Biochemist: The target is a YlxR domain-containing protein from Campylobacterales: MHKKTSNPTRMCINCKKRDFQKNLLRFQCSDKNVVQYSHNNGRSFYLCPECIKADHKKLLKTLSRQCKREIKLTDLEKIVYG

The starting nanobody, numbered sequentially, is: EVQLQASGGGFVQPGGSLRLSCAASGATFNSLFSGWFRQAPGKEREFVSAISDGSKPPHYYADSVKGRFTISRDNSKNTVYLQMNSLRAEDTATYYCAWNIYTGGGRFKTYWGQGTQVTVSS

Here is the predicted structure of the unmutated complex.
Amino acid sequence: MHKKTSNPTRMCINCKKRDFQKNLLRFQCSDKNVVQYSHNNGRSFYLCPECIKADHKKLLKTLSRQCKREIKLTDLEKIVYG
Amino acid sequence: EVQLQASGGGFVQPGGSLRLSCAASGATFNSLFSGWFRQAPGKEREFVSAISDGSKPPHYYADSVKGRFTISRDNSKNTVYLQMNSLRAEDTATYYCAWNIYTGGGRFKTYWGQGTQVTVSS
Repeated sequence: MHKKTSNPTRMCINCKKRDFQKNLLRFQCSDKNVVQYSHNNGRSFYLCPECIKADHKKLLKTLSRQCKREIKLTDLEKIVYG
Repeated sequence: EVQLQASGGGFVQPGGSLRLSCAASGATFNSLFSGWFRQAPGKEREFVSAISDGSKPPHYYADSVKGRFTISRDNSKNTVYLQMNSLRAEDTATYYCAWNIYTGGGRFKTYWGQGTQVTVSS
């Protein structure tokens, strides 16, 4: 039995599309900031690559609800460009 | 490994134009975004423009360059361009291209070019 090696599915929180976890970008809220996931205590969430590339207006609203603070374009630029 | 080759900088008079190019080579298959930042001496690096790859690519501009700069991408050449028109002295900076690559497993990595100098002076 090899359930530990399965390819779990997750949902993009922006468009609600499901995909294998390995095909999604994984993020977390750290002190209400959006950051790339890095094995700390925060709950993670997923975005598909298409939503990262899409109209940032909708994405910023989604992220703001997720991390419970206003997420601005400059915050998103920091996430994408590090 | 991704390598970026930036070019097209130079000296130009105010009101002039330049076109920057950034060619990517190596494992560029899963590009998410490419774009440009700039840094003048003694100042922090600032965002200029970015474009995603895709069928309807969103593109973004800093307020200071909107209407004067146009970003574009040629996917067949893995090259992003920045057409800079109506150049001003405050556009003088080293321009750096950056390229985001999705590396799988929920991760991505940003690669940076070496920079190309743009000098706008009368």

Structural biologist: Every structure and binding verdict here comes from computation rather than measurement.

Biochemist: Can you tell me whether binding gets worse or better with the nanobody mutant Ser52Lys+Tyr102Lys?

Structural biologist: Neither, the predictions suggest, so the starting design remains our template. In CDR2, position 52 trades packing on target Lys53 for a salt bridge with target Glu50. In CDR3, Lys102 keeps the hydrogen bond to target Lys22's backbone but loses the tyrosine's contact with target Leu25. The pose shifts, and gains and losses may cancel.

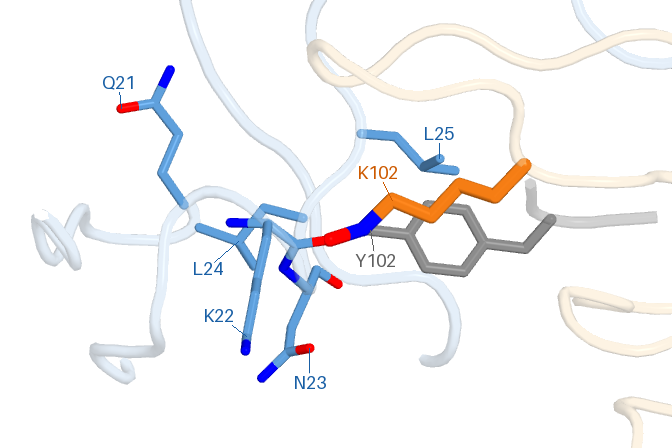
Tyr102Lys beside target Gln21 through Leu25, with the old side chain gray, the new one orange and target residues blue. The close-ups each come from a single predicted structure, whose polar contacts are dashed; the discussion ignores those that don't recur across predictions.

Biochemist: Assess whether Gly105Leu damages binding.

Structural biologist: It doesn't; predicted binding is stable. This CDR3 position only grazes target Lys22 with either residue, so the added hydrophobic bulk appears to find no partner. The template stays.

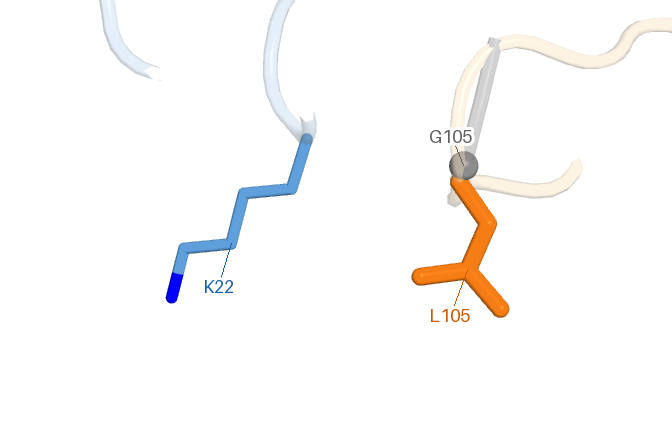
Gly105Leu beside target Lys22.

Biochemist: How would Gly105Asn change the interaction?

Structural biologist: It is predicted to strengthen it. The glancing contact becomes a hydrogen bond between the backbones of binder Asn105 and target Lys22. Since the side chain isn't making that bond, asparagine may help by favoring a suitable loop shape. This mutant becomes the template.

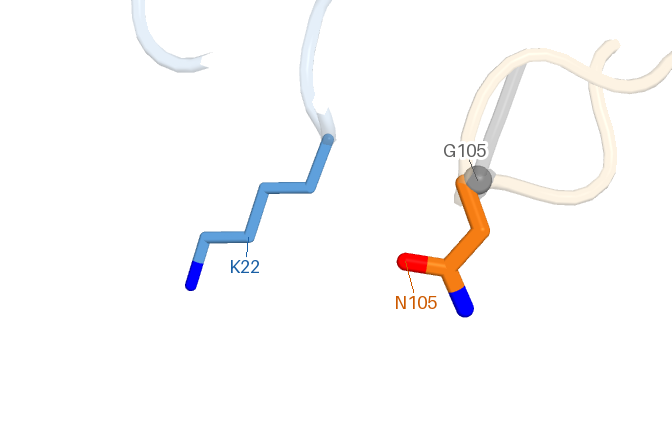
Gly105Asn next to target Lys22.

Biochemist: Would the nanobody bind better or worse after Gly106Ala?

Structural biologist: Neither; it is expected to be similar. In CDR3, Gly106 makes backbone hydrogen bonds with target Leu24 and Arg26. Alanine keeps only the latter but rests against target Leu25 and Arg26, plausibly an even exchange. Glycine stays.

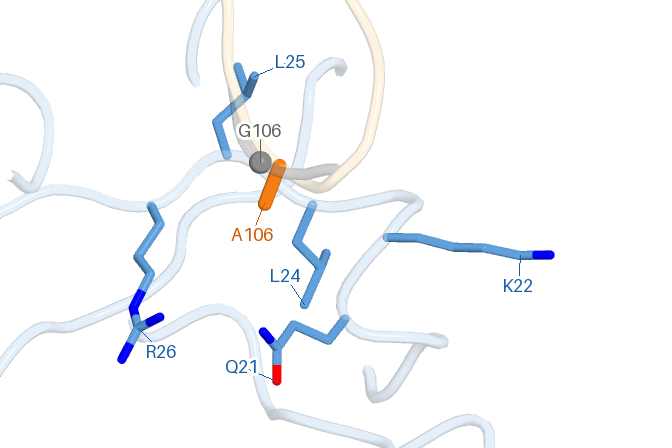
Gly106Ala among target Leu24, Leu25 and Arg26.

Biochemist: Does Leu32Ile+Ser34Val+Arg107Gly weaken binding?

Structural biologist: Yes, predicted binding drops sharply, and no reliable pose emerges. In the template's CDR1, Leu32 lies against target Leu25, Pro49 and Lys53, while Ser34 brushes target Tyr81. CDR3's Arg107 contacts target Gln36 and bonds to target Tyr37's backbone. Branching near the backbone could distort CDR1, and glycine removes a contacting side chain, but I can't separate these effects. None is kept.

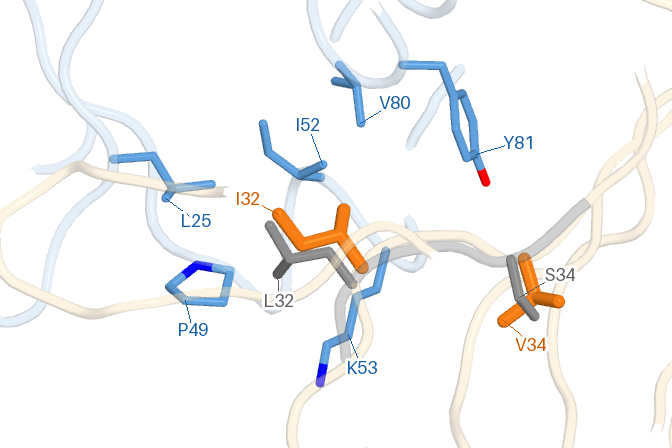
Leu32Ile+Ser34Val near target Leu25, Pro49, Lys53 and Tyr81.

Biochemist: How does Ser31Leu+Asp53Gly stack up against the template?

Structural biologist: Roughly level in the predictions, so the template stands. Position 31 in CDR1 and position 53 in CDR2 only skim target Lys53, before and after. Framework Tyr60 gains a hydrogen bond to target His56 without evident benefit.

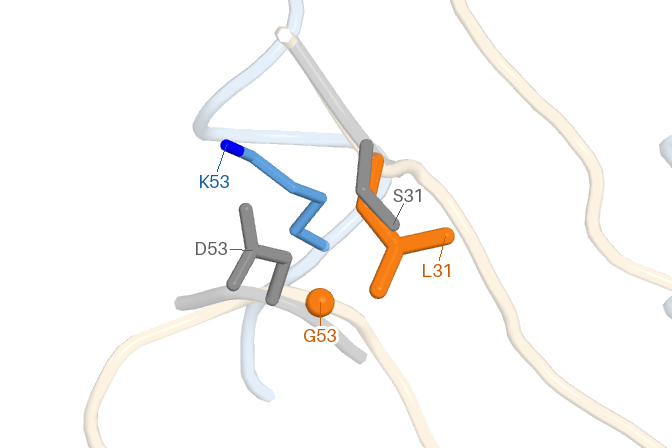
Ser31Leu+Asp53Gly around target Lys53.

Biochemist: Does binding get worse or better with Pro58Ser+Gly106Met?

Structural biologist: Most likely neither, as modelled. In CDR2, serine loosens proline's contact with target Lys53 and Ala54. Binder Met106 reaches target Gln21, Lys22, Leu24 and Arg26 but gives up the backbone bond to Leu24. A long, flexible side chain apparently fits there, though neither edit is kept.

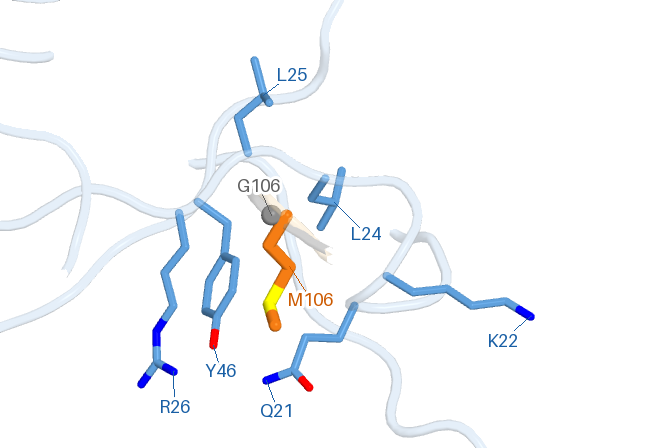
Gly106Met among target Gln21, Lys22, Leu24 and Arg26.

Biochemist: Assess whether Leu32Glu+Asn100Leu+Gly106Asp damages binding.

Structural biologist: It does; predicted binding suffers badly, leaving no trustworthy complex to inspect. Glutamate puts charge where binder Leu32 meets target Leu25 and Pro49. In CDR3, leucine lacks the amide with which Asn100 bonds to target Val80's backbone, and aspartate adds charge where Gly106 pairs with the target's backbone. Any of these could contribute, and all are dropped.

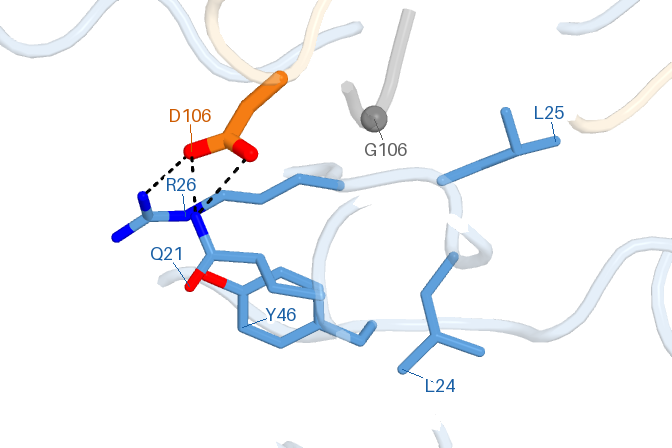
Gly106Asp near target Leu24, Leu25, Arg26 and Tyr46.

Biochemist: How would Phe33Tyr+Tyr102Phe change the interaction?

Structural biologist: It would strengthen it, by the computed comparison. CDR1's Tyr33 keeps ring contacts with target Ile52, Val80 and Tyr81, adding hydrogen bonds to target His56 and the Ile52 backbone. Binder Phe102 loses the bond to target Lys22 but nestles against target Asn23, Leu24, Leu25 and Pro49. One site seems to suit a hydroxyl and the other a plain ring, although neither edit can be credited alone. Both enter the template.

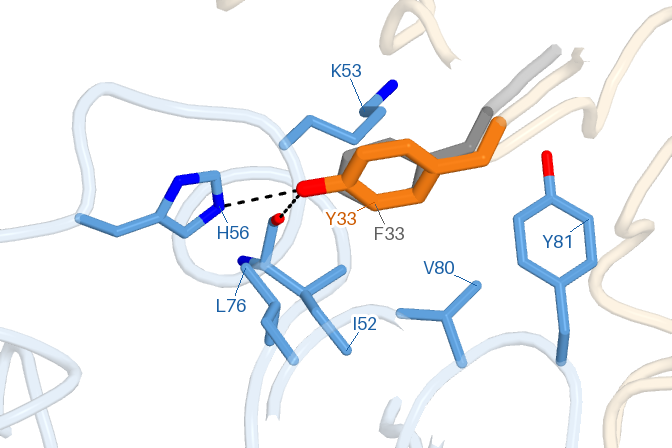
Phe33Tyr among target Ile52, His56, Val80 and Tyr81.

Biochemist: Would binding be better or worse after Gly106Pro?

Structural biologist: Far worse, according to the prediction, which finds no dependable pose. Proline has no backbone amide hydrogen and restricts the chain's shape, so it probably disrupts the pairing with target Leu24 and Arg26. The template keeps glycine.

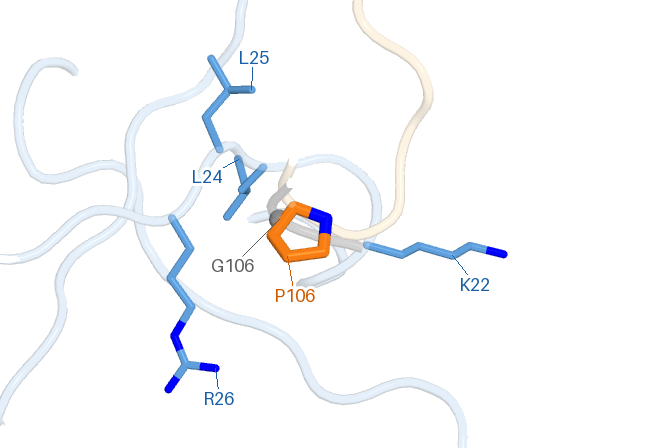
Gly106Pro beside target Lys22, Leu24, Leu25 and Arg26.

Biochemist: Does Asp53Ala+Phe108Met weaken binding?

Structural biologist: No, it strengthens modelled binding, and both edits carry forward. Binder position 53 still only grazes target Lys53. CDR3's Met108 preserves the contacts with target Leu25, Phe27, Gln36 and Val80 and also reaches target Ile79, while binder Ser34 loses a backbone bond to target Tyr81. Flexible methionine may fit this largely hydrophobic patch better, but its effect isn't isolated.

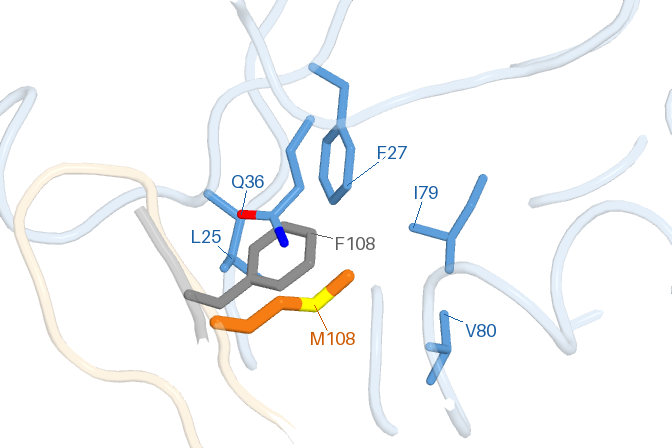
Phe108Met among target Leu25, Phe27, Gln36, Ile79 and Val80.

Biochemist: How does Asn30Asp+Ser31Ala+Gly54Ala compare with the template?

Structural biologist: Ahead of it on predicted binding, so it takes over. In CDR1, position 30 still has no lasting contact and position 31 stays marginal. CDR2's new Ala54 leans on target Lys53. Elsewhere, binder Phe37 gains contact with target Glu77, and binder Ala50 eases off target Tyr81. The new methyl at 54 may help, though the edits can't be disentangled.

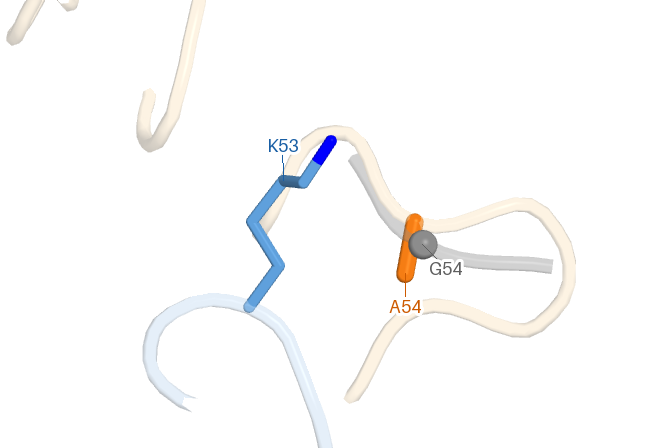
Gly54Ala beside target Lys53.

Biochemist: Can you tell me whether Ala98Val+Met108Ile makes binding worse or better?

Structural biologist: Much worse, the predictions say, and both are discarded. CDR3's Val98 still touches target Tyr81, but binder Gly35 loses its backbone bond to that tyrosine. Binder Ile108 loses methionine's contact with target Val80. Valine may crowd the tyrosine's niche, or the shorter, branched isoleucine may fill its patch poorly.

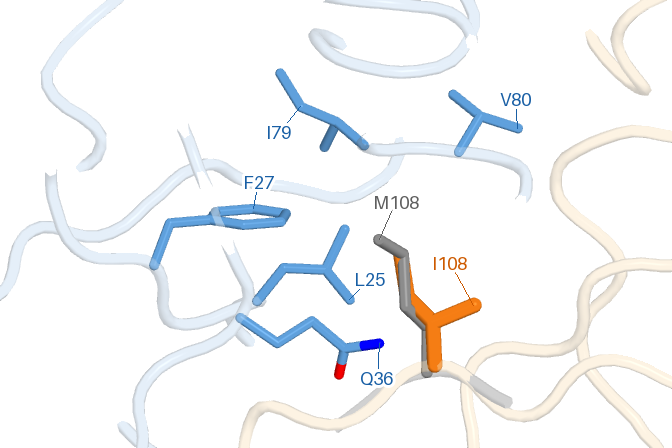
Met108Ile among target Leu25, Phe27, Gln36 and Val80.

Biochemist: Assess whether Asn100Asp+Gly106Val damages binding.

Structural biologist: It does; computed binding falls steeply, so the template holds. Binder Asp100 still contacts target Val80 but loses the bond to its backbone, as expected when a carboxylate replaces a hydrogen-donating amide. Binder Val106 loses the backbone pairing with target Leu24 and Arg26. Alanine and methionine are tolerated there, so any harm from valine may reflect branching more than size.

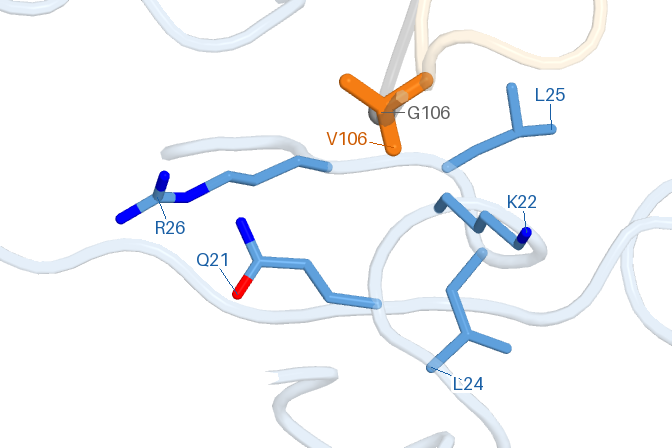
Gly106Val near target Leu24, Leu25 and Arg26.

Biochemist: How would Gly35Arg change the interaction?

Structural biologist: It is expected to weaken it. CDR1's Gly35 bonds through its backbone to target Tyr81. Arginine replaces that bond with packing against target Glu77 and Tyr81, and binder Ala98 loses its contact with the tyrosine. Glycine probably leaves room for the ring to settle, and it stays.

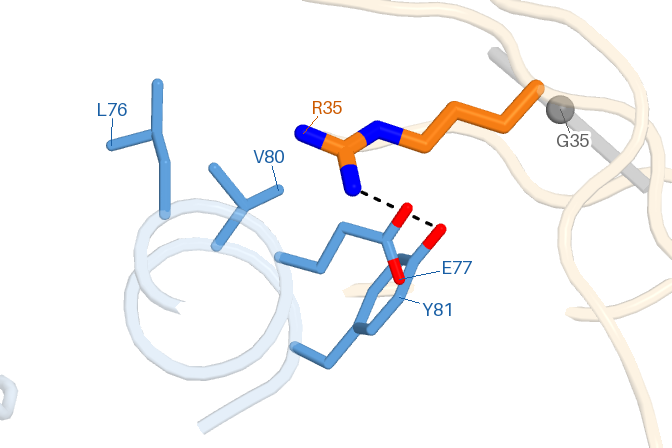
Gly35Arg near target Glu77, Val80 and Tyr81.

Biochemist: Would the nanobody bind better or worse after Ala50Thr?

Structural biologist: Better, as predicted here, making this the template. CDR2's alanine hardly reaches target Tyr81, whereas threonine both presses against it and hydrogen-bonds to it. Binder Ser34 also regains its backbone bond to that residue. A small side chain bearing a methyl and a hydroxyl seems well matched to tyrosine's mixed character.

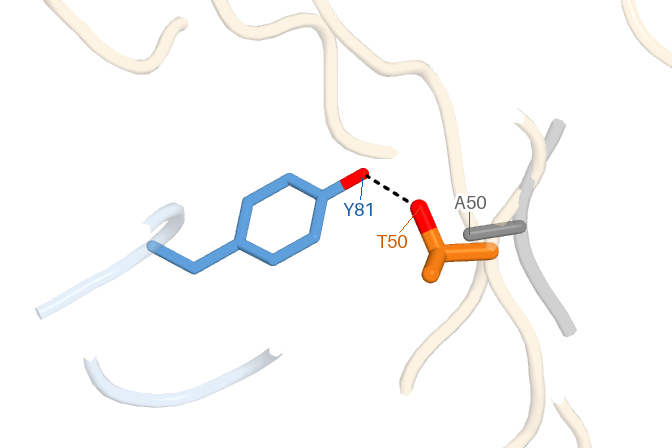
Ala50Thr beside target Tyr81.

Biochemist: Does Asp30Thr weaken binding?

Structural biologist: No, predicted binding looks unaffected. Neither residue at this CDR1 position holds a steady contact with the target, which probably explains why removing the charge matters little. Aspartate remains.

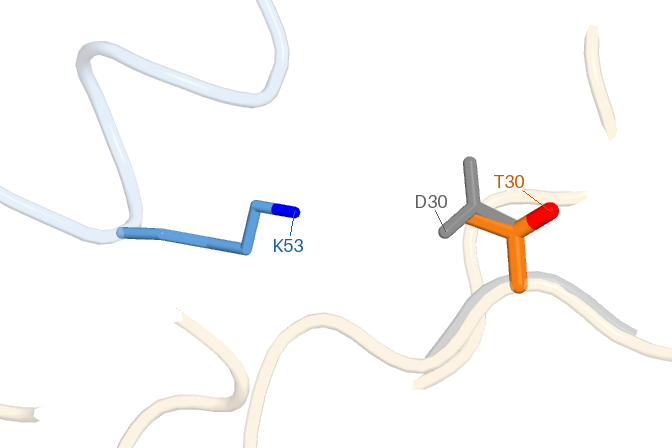
Asp30Thr shown with target Lys53.

Biochemist: How does Ala31Leu+Asn105Gly stack up against the template?

Structural biologist: Roughly level in the model, so neither is adopted. Binder position 31 still just brushes target Lys53, while Gly105 loses the backbone bond to target Lys22. Given asparagine's earlier benefit, the contacts don't explain this tie; its value may depend on the surrounding sequence.

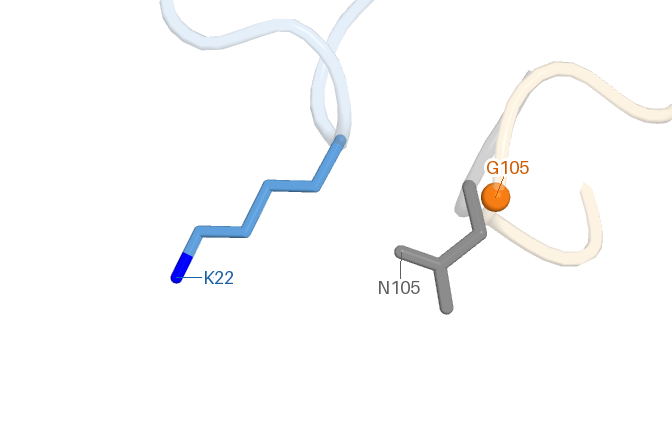
Asn105Gly beside target Lys22.

Biochemist: Does binding get worse or better with Asp30Glu+Tyr33Arg?

Structural biologist: Worse, by prediction, so the template is unchanged. Binder Glu30 gains a salt bridge with target Lys53. Binder Arg33 keeps the hydrogen bonds to target Ile52 and His56, but lies against His56 instead of target Ile52, Lys53 and Val80. Binder Gly35 also loses its bond to target Tyr81. Lost aromatic packing may outweigh the new charge pair, though the edits aren't tested separately.

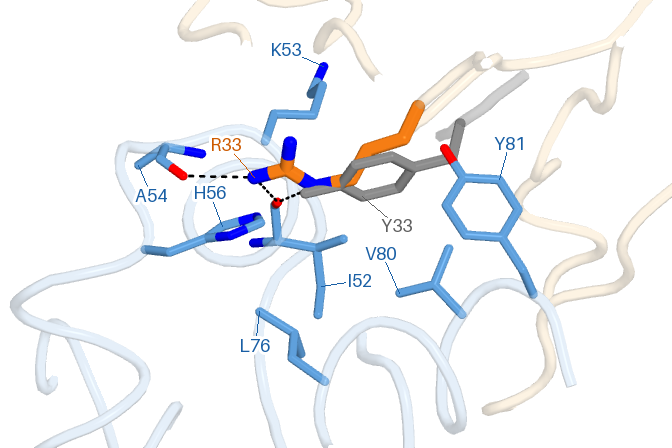
Tyr33Arg among target Ile52, Lys53, His56 and Val80.

Biochemist: Which design is best overall?

Structural biologist: The one carrying Asn30Asp+Ser31Ala+Phe33Tyr+Ala50Thr+Asp53Ala+Gly54Ala+Tyr102Phe+Gly105Asn+Phe108Met. It has a confidently modelled interface and is predicted to bind far better than the start. Its sequence is: EVQLQASGGGFVQPGGSLRLSCAASGATFDALYSGWFRQAPGKEREFVSTISAASKPPHYYADSVKGRFTISRDNSKNTVYLQMNSLRAEDTATYYCAWNIFTGNGRMKTYWGQGTQVTVSS

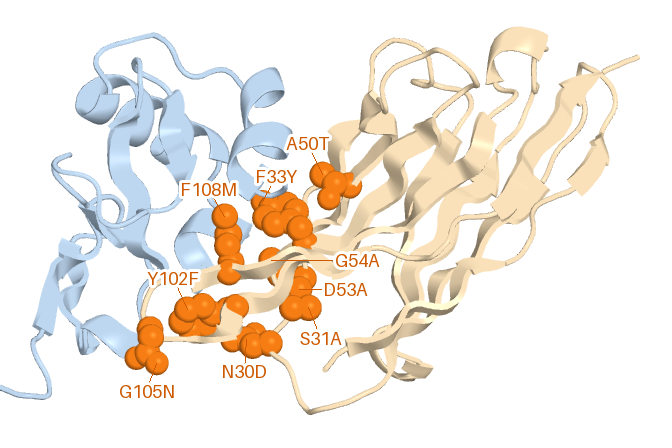
The final complex, with the target pale blue, the binder pale orange and side chains that differ from the start as orange spheres.

Biochemist: What does this target want from a binder?

Structural biologist: The predictions favor a snug niche for target Tyr81, built from the binder's backbone at 34 and 35, aromatic Phe37, small Ala98 and hydrogen-bonding Thr50. They favor binder Tyr33, combining ring packing with bonds to target Ile52 and His56, and an amide at binder position 100 for target Val80's backbone. Hydrophobic binder residues Leu32, Phe102 and Met108 cover the surface around target Leu25, while binder Gly106 pairs its backbone with target Leu24 and Arg26. Binder positions 30 and 31 look permissive.

They disfavor proline at binder position 106 and bulky arginine at 35. Less certainly, because those edits come in combinations, they argue against charge at 32 or 33, losing the amide at 100, and branching close to the backbone at 98, 106 or 108.